Interviewer: The target is a bacterial polymerase nucleotidyl transferase domain-containing protein, possibly just one domain of it: MADASGILVWNTREPLRGLTPEQFELALREKLRGRVKEAWLFGSWGSKNFGRDSDVDLLLVVQTEKSFLERARDFFDVMDLALEMDLLVYTPDEFNSLTDNPSPGFWTSVVASMKRVV

The starting design is an 89-residue minibinder: GVTLEPGEDPATAIIRFPIEPPGEDEPKDVVLFARRRPDNPDATDPEAQLAFNAVLAEYGASDSLFESFKEARRLARENGYALSRDVIQ

This is the structural model for those sequences.
């Protein structure tokens, strides 16, 4: 930190609320234990591009009868692990349909980047 | 791109961002309310997630949606607002 004559302002954003990536993955796995079939981090996670302005992109596979719009409500406690989280919640059938032969663009990128946590 | 305009009162704003829905000829503008964040600016914003899910349900997942929504959320946060799930259009 610069002294008073050369004030340095730095980005103090903590996307993982002070945890290291490894600590974050452990906390996430523990929070999700017994609640999901699978969990995948995707996007910039684990790459050199993950930084202070990054969001956590998380995909959960859950057998559920809830509508797509309402599924995230069960996981707000999980979302609280990060400063900002993008959460996708799909059933196993939906996940397989989207990822087995992914459309060009977004889903291809998700498949190429995703890392299993659960 | 993404724009933020003040609403009719100082506690609200309107965020507009374009998306290119899969299989559609023209871009669509998504318009969301944003509300001033009255408490902890670092708190998780569950309403932003519900807004995201509503846009996903309406338009489908795509690179343009993810990129535009993240930028909209960032712009709102930088200006002291939180996105609302109330989709205007």

Where do they meet?

Designer: The binder's first helix lies against a mostly hydrophobic patch around target F68, F76 and M79. Its second helix reaches target F42, L88 and F106, and an acidic cluster of D55, D57, E84 and D86. These structures and binding effects are model predictions, so experiments might disagree.

Interviewer: What does F to L at position 66 do?

Designer: Binder F66, in the second helix, rests against target F42, D86, L88 and F106. The variant is predicted to bind worse. Leucine keeps only F106, and is probably too small to span the pocket.

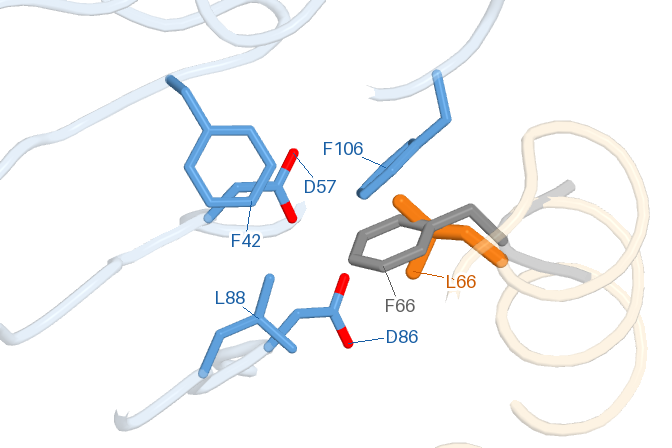
F to L at position 66, with the old side chain gray, the new one orange, and target F42, D86, L88 and F106 blue. In every panel, a dashed line is a polar contact in that particular model; only those that persist from model to model count as bonds in the text.

Interviewer: And T to S at position 44, A to D at 57 and A to P at 61?

Designer: Loop residue T44 touches target M79 and hydrogen-bonds to D80. A57, in the first helix, grazes target F68 and L69, while loop residue A61 meets F106 and W107. The score is about level, so the parent sequence stays. Serine keeps the hydrogen bond, aspartate contacts F68 and L69 more fully, and proline retains both aromatic partners.

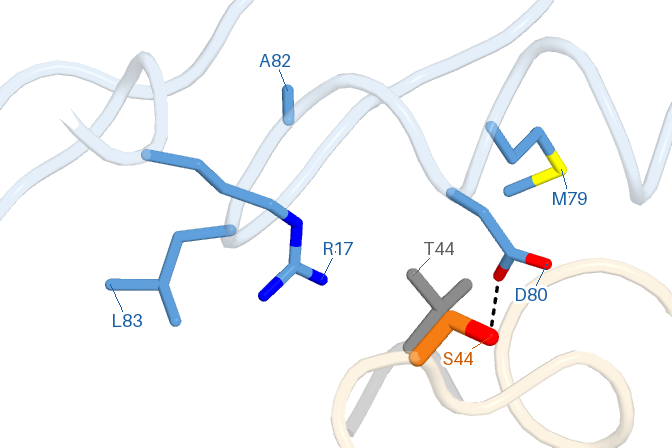
T to S at position 44, near target M79 and D80.

Interviewer: What about D to E at position 42, K to L at 70 and R to A at 74?

Designer: Loop residue D42 has a backbone hydrogen bond with target R17 and touches L83. In the second helix, K70 forms salt bridges with target D57 and D86, and R74 brushes D53. This variant is far inferior by the score and cannot be placed reliably. Removing positive charges beside the acidic cluster may be responsible, though no mutation is isolated.

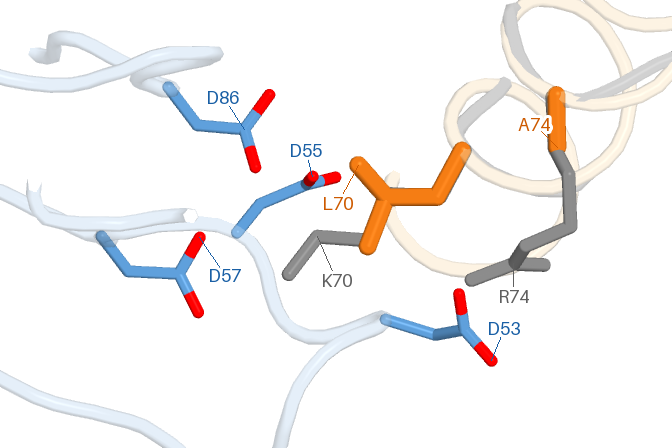
K to L at position 70 and R to A at 74, overlaid on the parent's pose beside target D53, D55, D57 and D86.

Interviewer: Take Q to I at position 49, L to I at 56 and A to P at 61.

Designer: In the first helix, Q49 contacts target A72, M79 and L87, hydrogen-bonding to the L87 backbone, and L56 touches F68. Binder A61 meets F106 and W107. The combination is predicted to bind better and becomes the parent sequence. I49 contacts target M79 and D86, the other two keep their partners, and binder E47 and N53 gain F76 and F68, respectively. The helix may sit more snugly, but the credit belongs to the set.

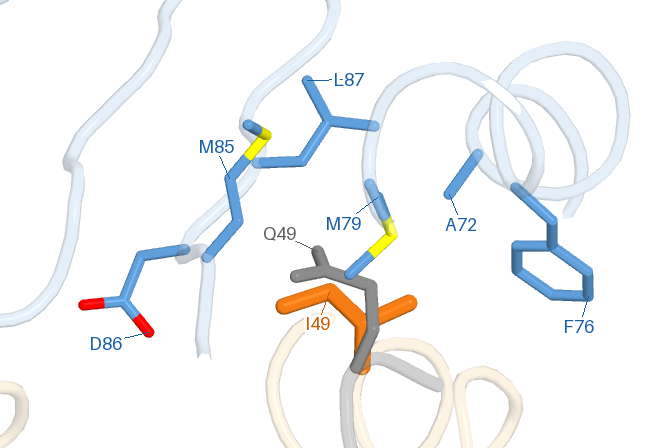
Q to I at position 49, among target A72, M79, D86 and L87.

Interviewer: How about T to S at position 44 alone?

Designer: In this parent, T44 only skims target L83 and E84. Serine is superior by the score and is carried forward. It hydrogen-bonds to target D80, and binder D42 regains its bond with R17, although K70 loses its salt bridges. Serine plausibly restores a loop anchor that threonine still supplied in the starting design.

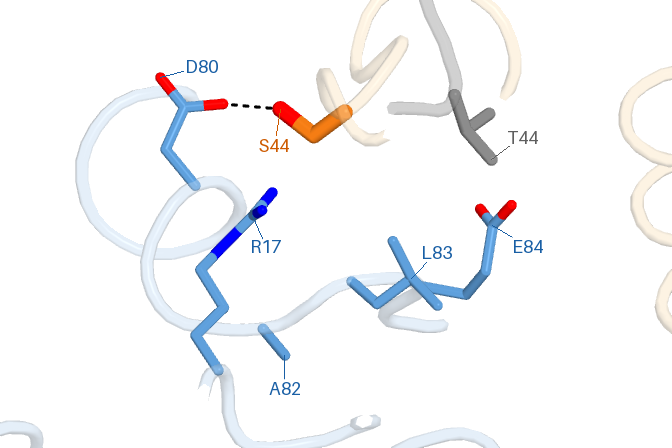
T to S at position 44, with target R17, D80, L83 and E84.

Interviewer: S to E at position 64?

Designer: S64, in the second helix, has no stable contact with the target. Predicted binding is essentially unchanged, and serine stays. Glutamate finds no steady partner either.

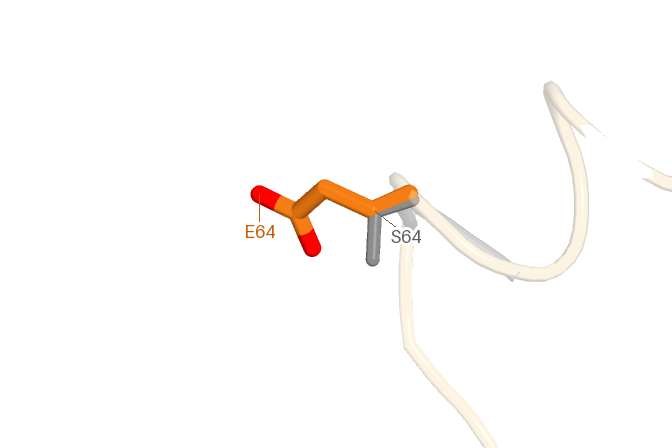
S to E at position 64, with no target residue near enough to draw.

Interviewer: And S to F at position 62?

Designer: This loop serine lightly touches target F106. The variant roughly ties by the score and is not kept. Phenylalanine also just grazes F106, so its ring apparently adds little.

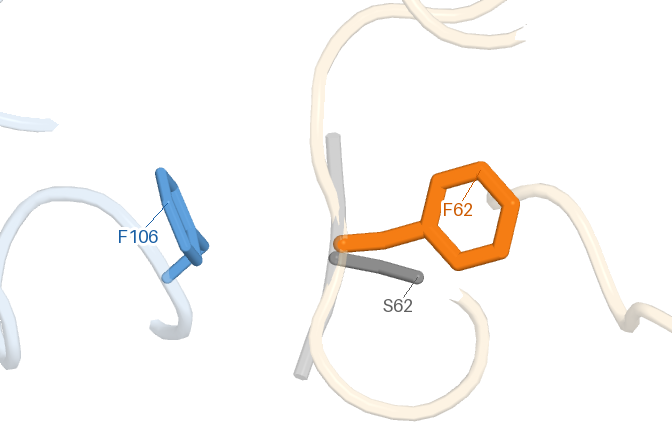
S to F at position 62, beside target F106.

Interviewer: What happens with I to T at position 56?

Designer: I56 lies against target F68. Threonine is predicted to bind worse. It still reaches F68, and binder K70 recovers its salt bridges, but a smaller, polar side chain probably covers the ring less well.

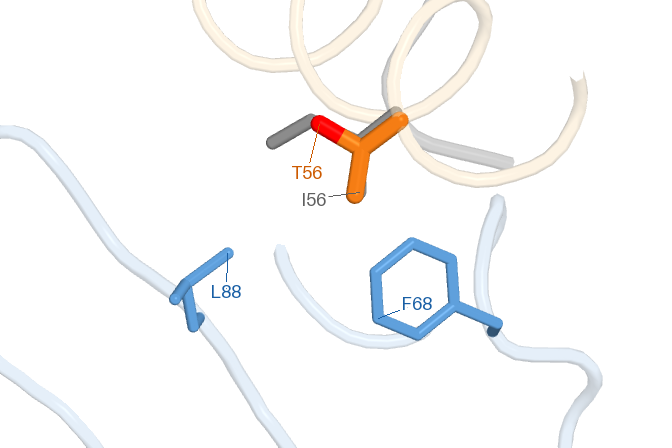
I to T at position 56, with target F68 and L88.

Interviewer: I to L at position 49?

Designer: I49 contacts target M79 and D86. By the score, leucine is inferior. It touches target A72, M79 and L87, and K70's salt bridges return, but binder E47 loses F76 and binder R73 loses its hydrogen bond to the M85 backbone. Different branching may disturb how both helices sit.

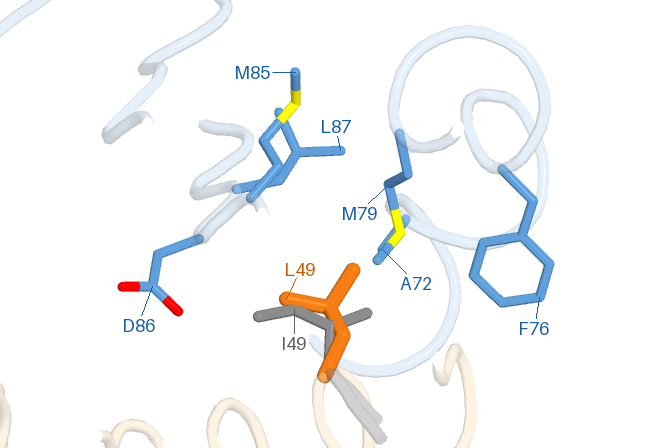
I to L at position 49, among target A72, M79, D86 and L87.

Interviewer: What about F to P at position 66?

Designer: F66 occupies the pocket of target F42, D86, L88 and F106. The variant is predicted to bind far worse, and no dependable arrangement emerges. Proline removes the ring and lacks a backbone NH, so it probably disrupts the helix too.

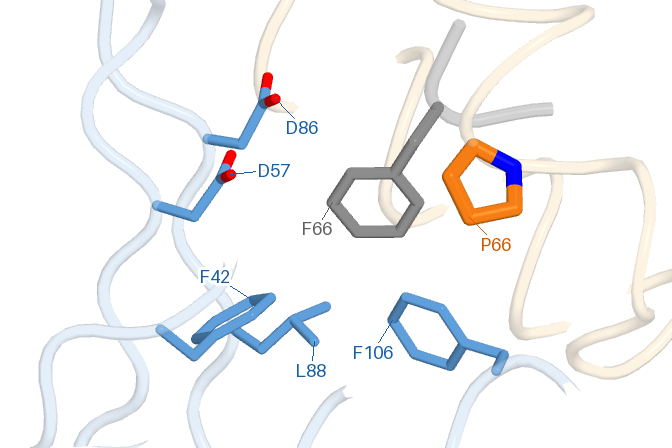
F to P at position 66, with target F42, D86, L88 and F106.

Interviewer: And L to I at position 50?

Designer: L50, in the first helix, leans on target R73 and F76. Isoleucine is superior by the score and joins the parent sequence. Its partners are identical, so the contacts don't explain the gain.

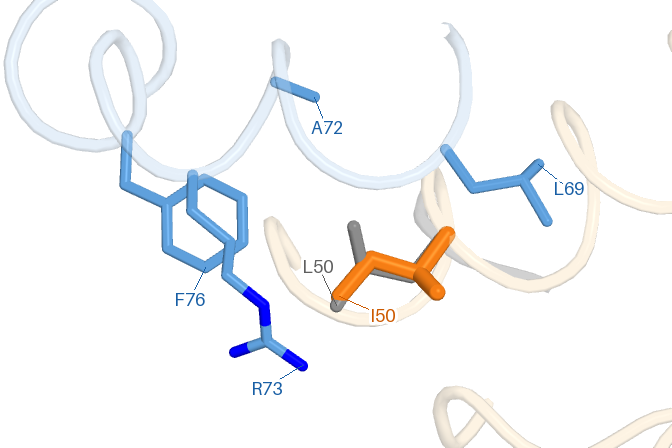
L to I at position 50, beside target R73 and F76.

Interviewer: Consider D to E at position 42, I to N at 49 and N to Q at 53.

Designer: D42 bonds with target R17, I49 now contacts M79, D86 and L87, and N53 touches F68. The variant is far inferior by the score. E42 merely brushes target L83, N49 keeps only M79, and Q53 trades F68 for a hydrogen bond to the L87 backbone. Lost hydrophobic cover and a looser loop could both contribute.

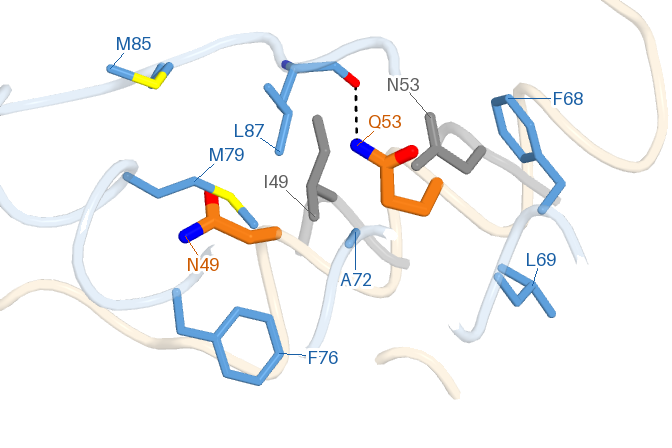
I to N at position 49 and N to Q at 53, with target F68, M79 and L87.

Interviewer: How about F to H at position 52, D to N at 63 and K to R at 70?

Designer: F52, in the first helix, grazes target D86. D63, in the second, skims G105, F106 and S109. Binder K70 touches D55 and again bridges to D57 and D86. This variant is predicted to bind better and becomes the parent sequence. H52 remains peripheral, N63 settles against target F106, and binder N53 gains a hydrogen bond to the L87 backbone. R70 keeps D55 without the bridges. A neutral amide may suit F106 better than a charge, but the mutations' effects cannot be separated.

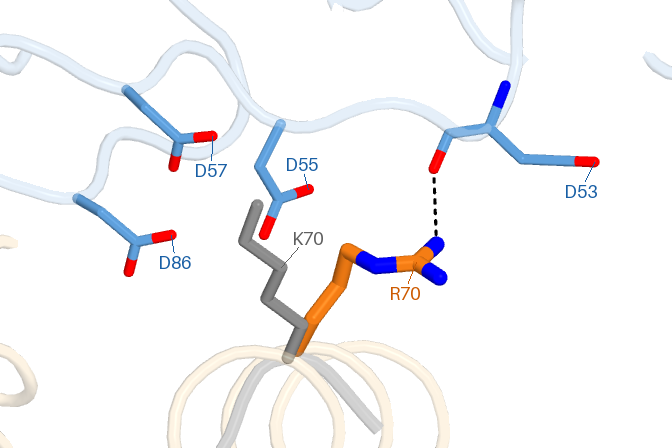
K to R at position 70, near target D55, D57 and D86.

Interviewer: And N to D at position 63, F to W at 66 and R to Q at 73?

Designer: N63 touches target F106, and F66 fills its pocket. Binder R73, in the second helix, forms salt bridges with target D55, E84 and D86 and hydrogen-bonds to the M85 backbone. Predicted binding is far worse. D63 keeps F106 and W66 keeps its pocket partners, adding D57, but Q73 only brushes E84 and D86. Losing the arginine's network is a likely cause, though tryptophan's bulk or the restored charge may matter.

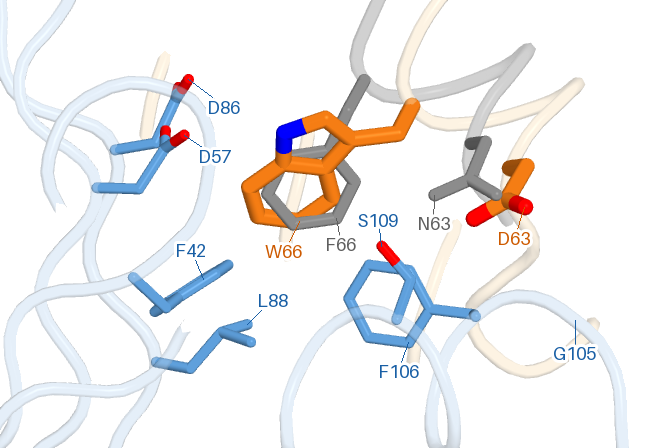
F to W at position 66 and N to D at 63, with target F42, D57, L88 and F106.

Interviewer: What does I to L at position 49 do in this parent?

Designer: I49 contacts target M79, D86 and L87. Leucine is again inferior by the score. It keeps those partners and adds F76, yet binder E47 once more loses F76, and binder R73 its M85 bond. The repetition suggests that shape here influences contacts elsewhere.

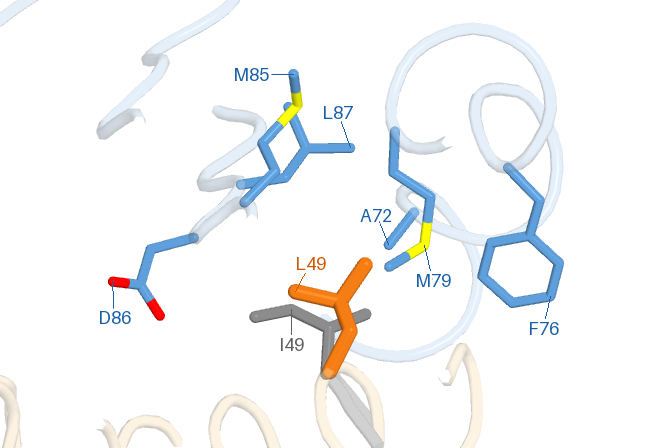
I to L at position 49, among target F76, M79, D86 and L87.

Interviewer: What about A to V at position 54, P to D at 61 and S to I at 62?

Designer: A54, in the first helix, grazes target L69. P61 rests on target F106 and W107, and S62 skims F106. The variant is predicted to bind far worse, with no trustworthy placement. Charge beside the aromatic pair or crowding at 54 might be responsible, but no contacts can confirm either.

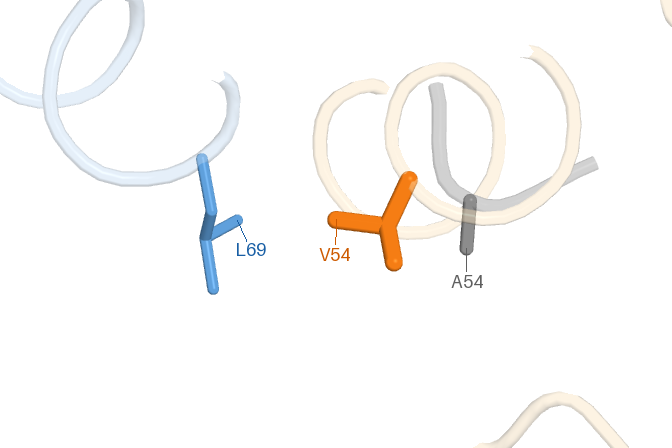
A to V at position 54, beside target L69.

Interviewer: Which design comes out best?

Designer: The last parent sequence, far superior to the start by the score, with a confidently predicted interface. It carries S44, I49, I50, H52, I56, P61, N63 and R70: GVTLEPGEDPATAIIRFPIEPPGEDEPKDVVLFARRRPDNPDASDPEAIIAHNAVIAEYGPSNSLFESFREARRLARENGYALSRDVIQ

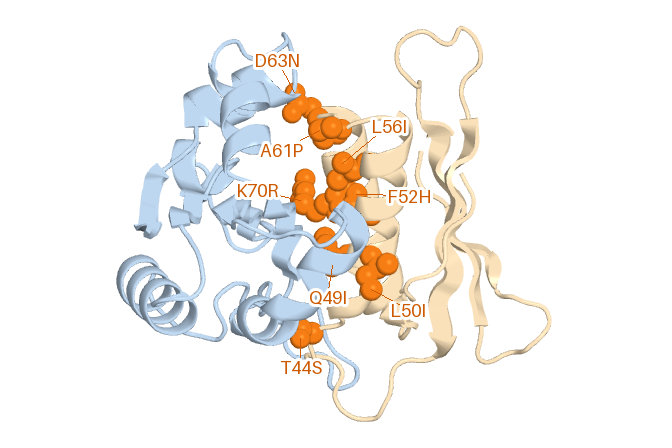
The final complex, with the target pale blue, the binder pale orange, and side chains that differ from the start as orange spheres.

Interviewer: So what does this target want from a binder?

Designer: The predictions favor isoleucines at binder positions 49, 50 and 56 over target M79, F76 and F68, and phenylalanine at 66 in the pocket by F42, L88 and F106. They favor positive side chains at 70, 73 and 77 facing the acidic cluster, although salt bridges from 70 do not track the score. Serine at 44 appears to anchor the loop to target D80. Proline at 61 and asparagine at 63 sit against target F106, with support only from combined mutations. The predictions argue against leucine at 49, threonine at 56, leucine or proline at 66, and combinations that strip the second helix of positive charge or put asparagine at 49 or aspartate at 61.